# Minibinder substitutions against a bacterial NlpC/P60 domain-containing protein

Target sequence: MDKNYDDYINNAIDWAKGHLNSKEYCYICLAFVEDALERSNNIEIFGGDTAKESADLYEANKQTGMPPKGTFVFYDCLGVINGERKNWGHVGLSIGNGEVIHAWDMVRINNYLDVEKLTSAPGWEKPKFIGWVSLDRIMLGFKRKIYKN

Starting binder sequence: MSKLARLIEEAIEQAKEVSGPVLSQMLAIREQHQEAVARGLSEDEDAQIQAVLIMVARKHGIILDFTEN

The two are predicted to dock like this:
């Protein structure tokens, strides 16, 4: 498999930055980072149904420390969506230098550890850093996909 | 029609091509939304229902265009 994903990473970061301050991904942080990678590169990747399930599937806890650029950065995050309380998790996209772009109350950029200090919505606990996952793992089994305009 | 109502109808149309159980999930979401509108749907409640719709859609390969420009 071709391991040079630099163009994919740059496209995803550019797409994500184009959504700074958007509230449209509130509660769907995984969809934000997946859309950033998928829609900017016309691909489909395969993960879990929630950020927490993806963290478990990708074994995010095996990579700790400051996330390299272009990695998915995962957190435990217990909270409520539509009346269901569970560990939904949280995820962002590393843009390098410890900075993460992610959909919280809106799309924000924060240091990866400052994410743990963000004010949580009612019914939500603060996120807790798990680790990060490189595109080498995330891209396993990916498919080309055309996104309708 | 509201943005969320339009997205729900798009999801229902695509779900017909996926499976009966997925279609049933989308119809249940539509019913939930209609009941919430009758109660005076809040902005946060609208966002939470939309989030569930998008999560179910993504699980089943349904593409929704929910961002506005």
């Amino acid at each position: 498999m071709d391991k040079n994903y630099d163009d994919y990473i740059n496209n995803a970061i550019d797409w994500a930055k184009g959504h700074l301050n958007s509230k449209e991904y509130c509660y769907i942080c995984l969809a934000f980072v997946e859309d950033a990678l998928e829609r900017s590169n016309n691909i489909e990747i395969f993960g879990g149904d929630t950020a927490k399930e993806s963290a478990d599937l990708y074994e995010a806890n095996k990579q700790t420390g400051m996330p390299p650029k272009g990695t998915f950065v995962f957190y435990d995050c217990l909270g409520v969506i539509n009346g269901e309380r569970k560990n939904w998790g949280h995820v962002g996209l590393s843009i390098g230098n410890g900075e993460v772009i992610h959909a919280w109350d809106m799309v924000r950029i924060n240091n990866y550890l400052d994410v743990e200090k963000l004010t949580s919505a009612p019914g939500w606990e603060k996120p807790k850093f798990i680790g990060w996952v490189s595109l080498d793992r995330i891209m396993l089994g990916f498919k080309r996909k055309i996104y309708k305009n | 029609m509201s943005k969320l109502a339009r997205l729900i109808e798009e999801a229902i149309e695509q779900a017909k091509e996926v499976s009966g159980p997925v279609l049933s999930q989308m119809l249940a979401i539509r019913e939930q939304h209609q009941e919430a509108v009758a109660r005076g749907l809040s902005e946060d409640e609208d966002a939470q229902i939309q989030a569930v719709l998008i999560m179910v859609a993504r699980k089943h390969g349904i593409i929704l265009d929910f961002t506005e420009n």

All structures and effects on binding described here were computed predictions, not measurements.

## Step 1: Arg58→Lys/Leu64→Phe

This pair ranked far worse than the starting design, which remained the template, the best design so far. Binder Arg58, on helix 3, had rested against target Ala31 and formed salt bridges with Glu34, Asp35 and Glu38, while the backbone of binder loop residue Leu64 hydrogen-bonded to target Arg39. The variant could not be placed reliably. Lysine may span that acidic cluster less well than arginine's broad guanidinium group, but neither substitution was isolated.

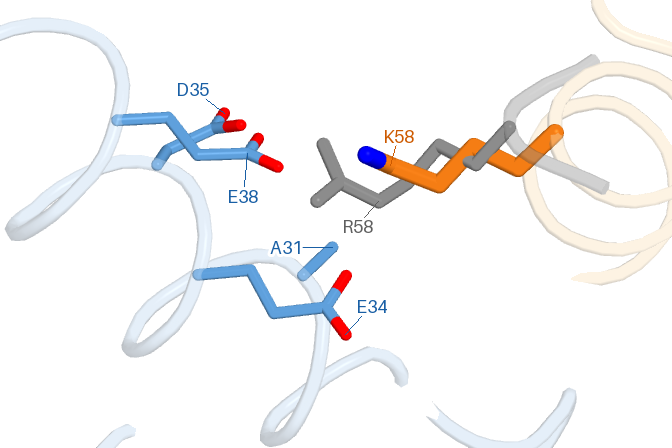
Arg58→Lys, with the old side chain in gray, the new one in orange, and target Ala31, Glu34, Asp35 and Glu38 in blue. These views use one predicted model apiece and draw its polar contacts as dashes; a bond that most other predictions lack is treated as absent in the text.

## Step 2: Val52→Met/Met55→Ser

The calculation strongly disfavored these helix 3 substitutions. In the template, Val52 lay against target Asn82 and Met55 against target Ile81. No dependable binding mode emerged, but a short, polar serine would plausibly leave Ile81 uncovered, and a longer side chain at position 52 might crowd Asn82.

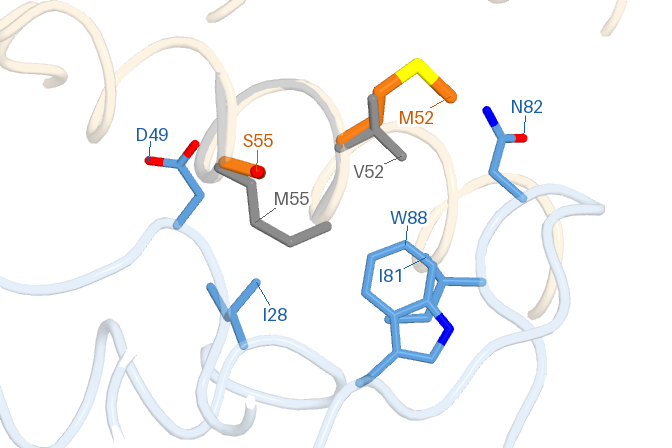
Val52→Met/Met55→Ser laid onto the template's pose, with target Ile81, Asn82 and Trp88.

## Step 3: Gln32→Val/Leu64→Phe

The result was a large predicted loss, with an uncertain binding geometry. Binder Gln32, on helix 2, had hydrogen-bonded to target Asn82, which a valine side chain cannot do. Leu64 had reached target Arg39 through its backbone, so that contact suggested no obvious cost for phenylalanine, although either change could have been responsible.

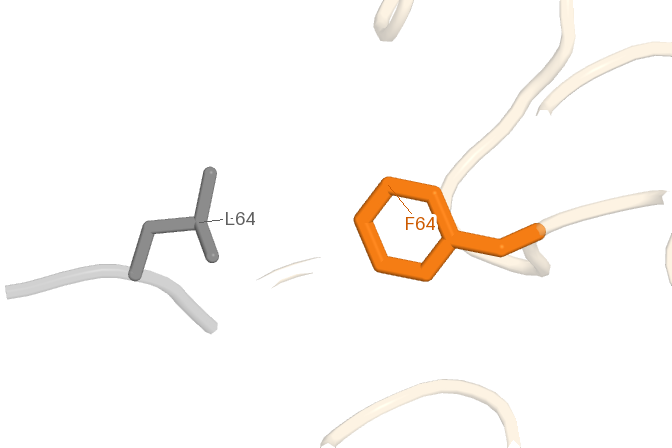
Leu64→Phe laid onto the template's pose, with no target residue near enough to draw.

## Step 4: Met55→Val/Arg58→Gly

The modelled interaction became much weaker, and the binder had no well-defined position. Glycine removed the side chain that had paired with target Glu34, Asp35 and Glu38, and it may also have loosened helix 3. Valine stayed hydrophobic but perhaps lacked methionine's reach toward target Ile81.

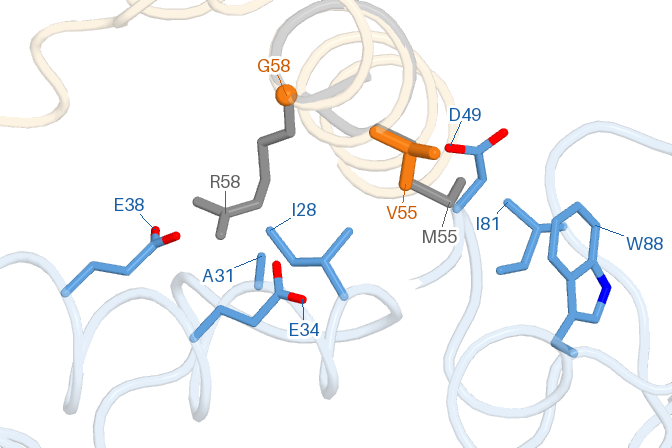
Met55→Val/Arg58→Gly laid onto the template's pose, with target Ala31, Glu34, Glu38, Ile81 and Trp88.

## Step 5: Gln48→His/Leu64→Asp

Together these were predicted to be strongly deleterious. Binder Gln48, on helix 3, had leaned on target Tyr27 and hydrogen-bonded to the backbone of Asn82. A stiffer histidine might not serve both roles, and aspartate added charge to the binder loop. Without a trustworthy model of the complex, the cause stayed unresolved.

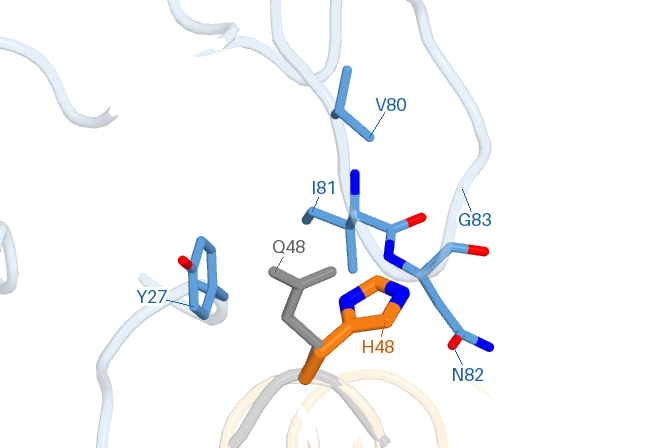
Gln48→His laid onto the template's pose, with target Tyr27, Ile81 and Asn82.

## Step 6: Phe66→Pro

This substitution ranked worse than the template. Phe66, in the binder loop, had covered target Glu24, Tyr25 and Ile28, and the proline variant could not be positioned with confidence. In this background, the rest of the interface may have been unable to compensate for the lost aromatic surface.

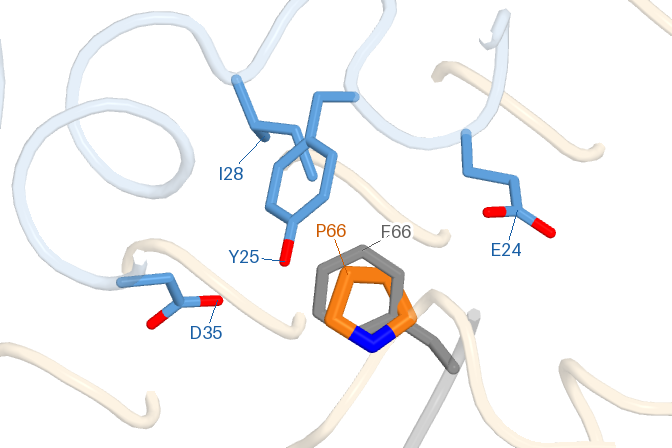
Phe66→Pro beside target Glu24, Tyr25, Ile28 and Asp35.

## Step 7: Ala47→Leu/Ile63→Asp

The calculation favored this pair, and it became the template. On helix 3, Ala47 had touched target Tyr27, whereas the larger leucine reached Cys26 as well. Binder Ala51 also came into contact with Tyr27. In the binder loop, position 63 exchanged packing against target Lys145 for a salt bridge with Arg39. Both fuller hydrophobic coverage and charge pairing were plausible contributors, and their shares could not be separated.

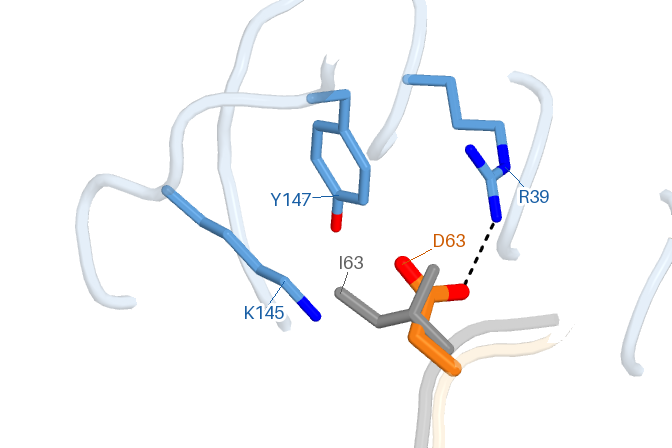
Ile63→Asp with target Arg39, Lys145 and Tyr147.

## Step 8: Leu47→Gly

Removing this side chain brought a large predicted loss and left no reliable complex. Glycine could not replace leucine's contacts with target Cys26 and Tyr27, and its flexibility tends to destabilize helices. This single substitution pointed to position 47 as important, whether through packing, helix stability or both.

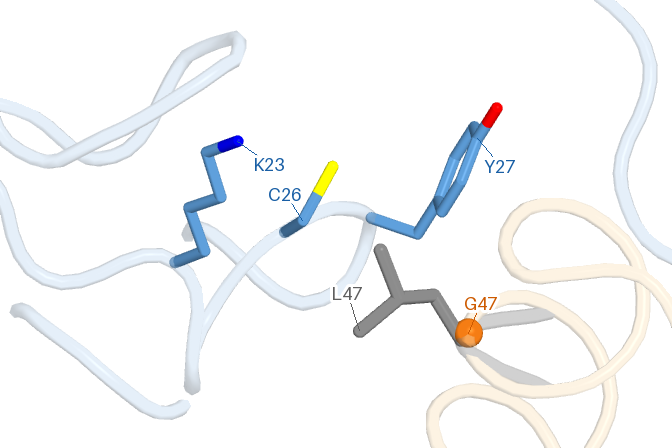
Leu47→Gly laid onto the template's pose, with target Lys23, Cys26 and Tyr27.

## Step 9: Ala51→Leu/Phe66→Trp

These enlargements ranked far worse. Binder position 51 switched from target Tyr27 to Ile81, and Trp66 kept target Tyr25 and Ile28 but lost Glu24. The hydrogen bonds from binder Gln32 to target Asn82 and from binder Asp44 to target Tyr27 disappeared, and binder Lys3 traded its salt bridge with target Glu24 for a bond to that residue's backbone. New contacts with target Val80 and Leu30 suggested that the added bulk had shifted the binder.

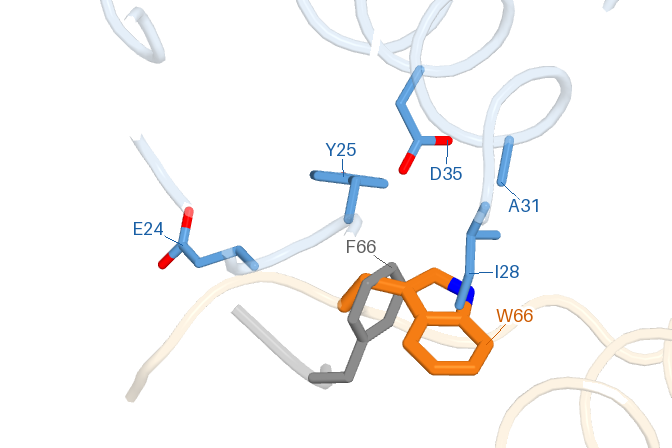
Phe66→Trp with target Glu24, Tyr25 and Ile28.

## Step 10: Gln48→Leu

The modelled interaction got weaker. Leucine kept contact with target Tyr27 and added Ile81, but could not hydrogen-bond to the Asn82 backbone. Binder Leu47 exchanged target Tyr27 for Lys23, binder Ala51 also lost Tyr27, and binder Met55 lost target Trp88. The glutamine amide therefore seemed to help hold helix 3 in register.

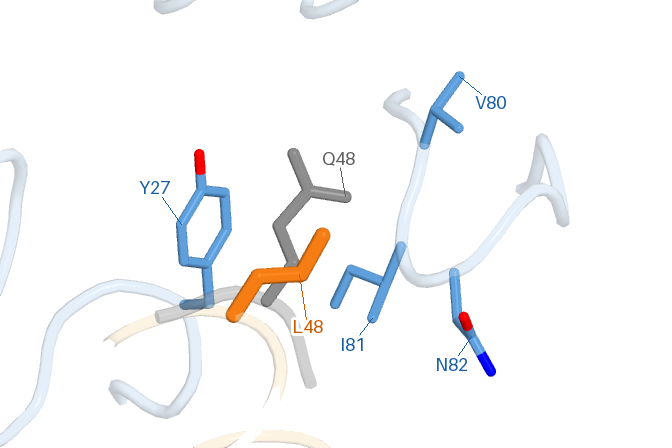
Gln48→Leu among target Tyr27, Val80, Ile81 and Asn82.

## Step 11: Glu43→Val/Arg58→Trp

This variant was heavily disfavored by the calculation, and its placement was uncertain. Binder Glu43, on helix 3, had only grazed target Lys23, whereas Arg58 had engaged the target's acidic helix. Putting a bulky, neutral ring against those carboxylates was the likelier cause, though valine could have contributed.

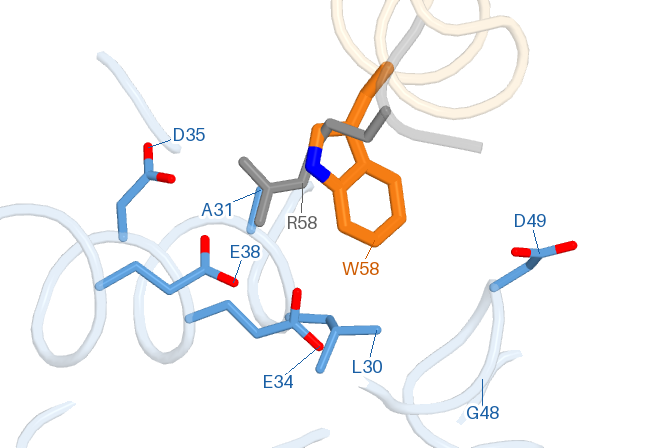
Arg58→Trp with target Ala31, Glu34, Asp35 and Glu38.

## Step 12: Asp44→Ala

The substitution was predicted to be deleterious. Asp44, on helix 3, had both touched and hydrogen-bonded to target Tyr27, while alanine made no persistent contact. The salt bridge from binder Lys59 to target Asp49 also vanished, hinting that the bond to tyrosine steadied the helix along its length.

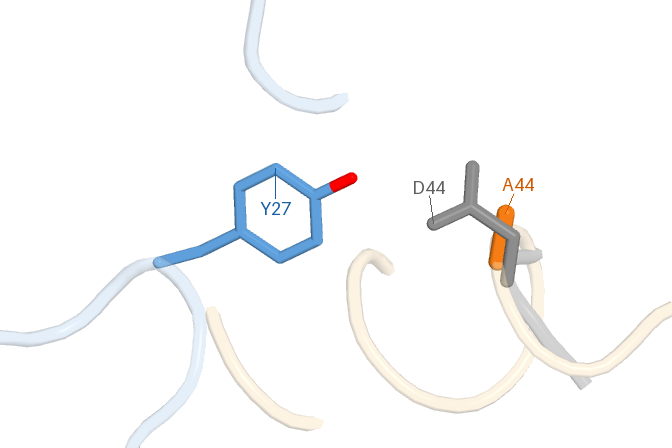
Asp44→Ala next to target Tyr27.

## Step 13: Phe66→Pro

On the template carrying Leu47 and Asp63, this substitution gave a predicted gain and was carried forward. Proline retained target Tyr25 while giving up phenylalanine's contacts with Glu24 and Ile28, and binder Asp65 settled against target Arg39. The same change had ranked worse in step 6. One reading was that stiffening the loop helped only once Asp63 or Leu47 supplied additional anchoring.

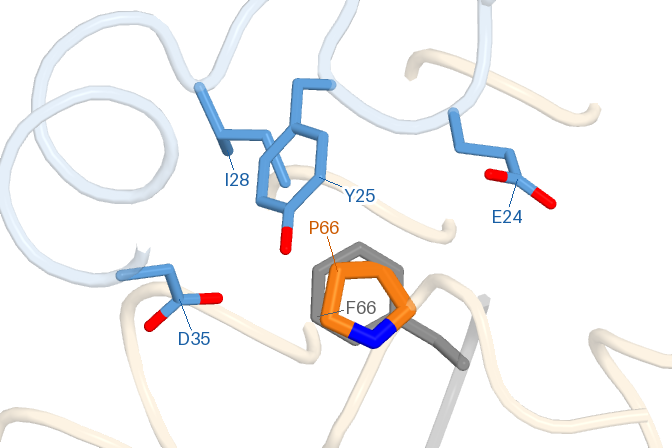
Phe66→Pro with target Glu24, Tyr25, Ile28 and Asp35.

## Step 14: Glu43→Asp/Leu47→Phe

The pair ranked far below the template and yielded no credible binding mode. By this stage binder Glu43 formed a salt bridge with target Lys23, which the shorter aspartate might not reach. Phenylalanine may also have been too large or rigid for leucine's place against target Cys26 and Tyr27.

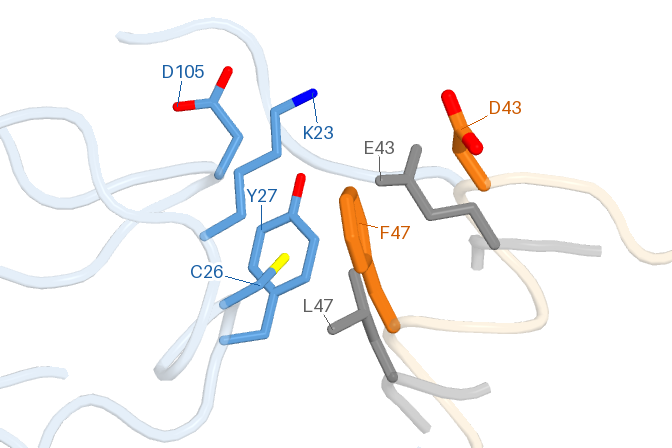
Glu43→Asp/Leu47→Phe with target Lys23, Cys26, Tyr27 and Asp105.

## Step 15: Glu10→Ser/Gln50→Lys

These substitutions were predicted to be beneficial, and both entered the template. Position 10, on helix 1, had no lasting target contact before or after. On helix 3, Lys50 hydrogen-bonded to the backbone of target Glu24 just as glutamine had, so these contacts did not explain the gain. Both changes made the binder less negative, which might suit a site rich in acidic residues.

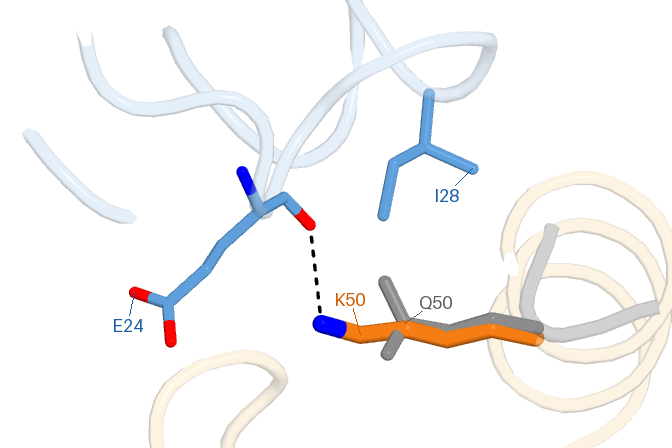
Gln50→Lys near target Glu24 and Ile28.

## Step 16: Lys50→Ala/Leu64→Trp

The modelled interaction weakened sharply. Alanine lost the hydrogen bond to the backbone of target Glu24, while Trp64 preserved the bond from its own backbone to target Arg39. Binder Pro66 also lost a contact with target Ile28 that it made in the current template. The missing polar link, a loop disturbed by tryptophan, or both could have accounted for the result.

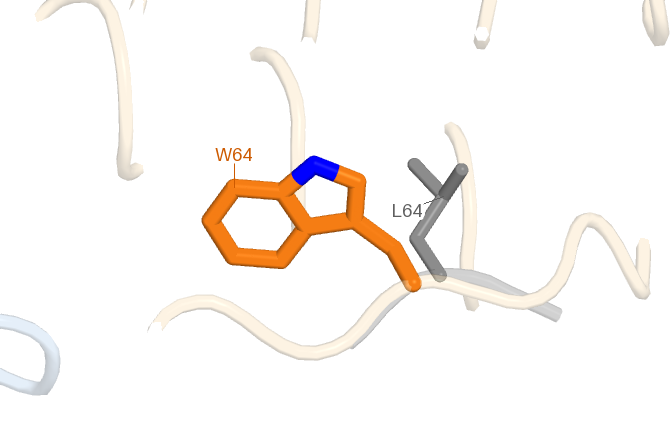
Leu64→Trp, with no target residue close enough to appear.

## Step 17: Gln32→Ser/Thr67→His

A large predicted loss followed. In the binder loop, His67 kept threonine's contacts with target Glu24 and Tyr25, and added packing with His19 and a hydrogen bond to Ser22. However, binder Ser32 no longer reached target Asn82, and binder Pro66 parted from target Ile28. Step 3 had also replaced Gln32 and ranked poorly, which suggested a role for its long amide side chain, although neither step isolated it.

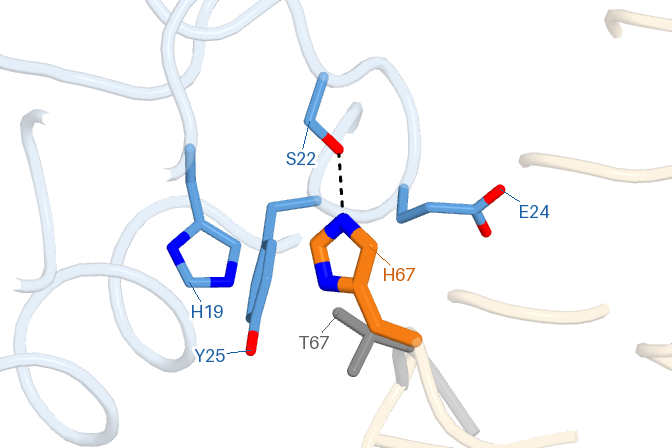
Thr67→His with target His19, Ser22, Glu24 and Tyr25.

## Step 18: Ala51→Val/Asp65→Asn

The calculation strongly disfavored this pair. Asn65 lay against target Arg39 as aspartate had, but without the complementary charge. Val51 contacted target Ile28 and Ile81 instead of Tyr27, and binder Gln32, Glu43 and Asp44 lost their polar links to target Asn82, Lys23 and Tyr27, respectively. The resemblance to step 9 suggested that extra bulk at position 51 displaced helix 3.

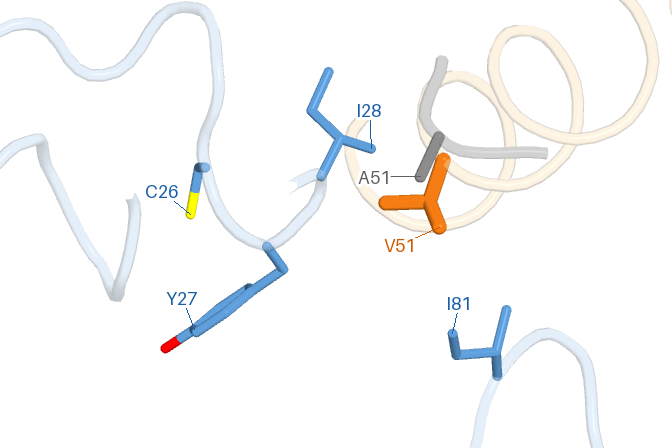
Ala51→Val among target Cys26, Tyr27, Ile28 and Ile81.

## Glu10→Ser/Ala47→Leu/Gln50→Lys/Ile63→Asp/Phe66→Pro

The best design combined the substitutions from steps 7, 13 and 15. It ranked far better than the start, and its interface was predicted with confidence.

Final binder sequence: MSKLARLIESAIEQAKEVSGPVLSQMLAIREQHQEAVARGLSEDEDLQIKAVLIMVARKHGIDLDPTEN

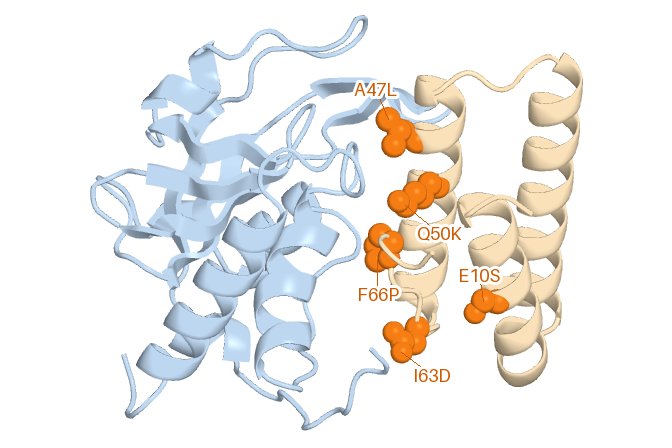
The whole final complex, with the target in pale blue, the binder in pale orange and side chains that differ from the start as orange spheres.

## What the target wants from a binder

The predictions favored an interface carried by binder helix 3. Around target Tyr27, this meant leucine at position 47, a small alanine at 51, and hydrogen-bonding side chains at Asp44 and Gln48. Further along, binder Ile54 and Met55 supplied hydrophobic cover for target Ile28, Ile81 and Trp88, while binder Gln32 reached from helix 2 to target Asn82.

The favored design also matched charges. Binder Arg58 faced target Glu34, Asp35 and Glu38, and binder Lys3, Glu43, Lys59 and Asp63 paired with target Glu24, Lys23, Asp49 and Arg39, respectively. Binder Lys50 donated a hydrogen bond to the target backbone. Proline at binder position 66 was favored only with Leu47 and Asp63 present.

Single substitutions argued against glycine at binder position 47 and against removing the polar groups at 44 or 48. Paired substitutions argued, less directly, against replacing Arg58, shortening Gln32 or Met55, enlarging Ala51, or putting aromatic rings at 47 or 64. New contacts brought no predicted benefit in variants that also lost the hydrogen bonds to target Tyr27 or Asn82.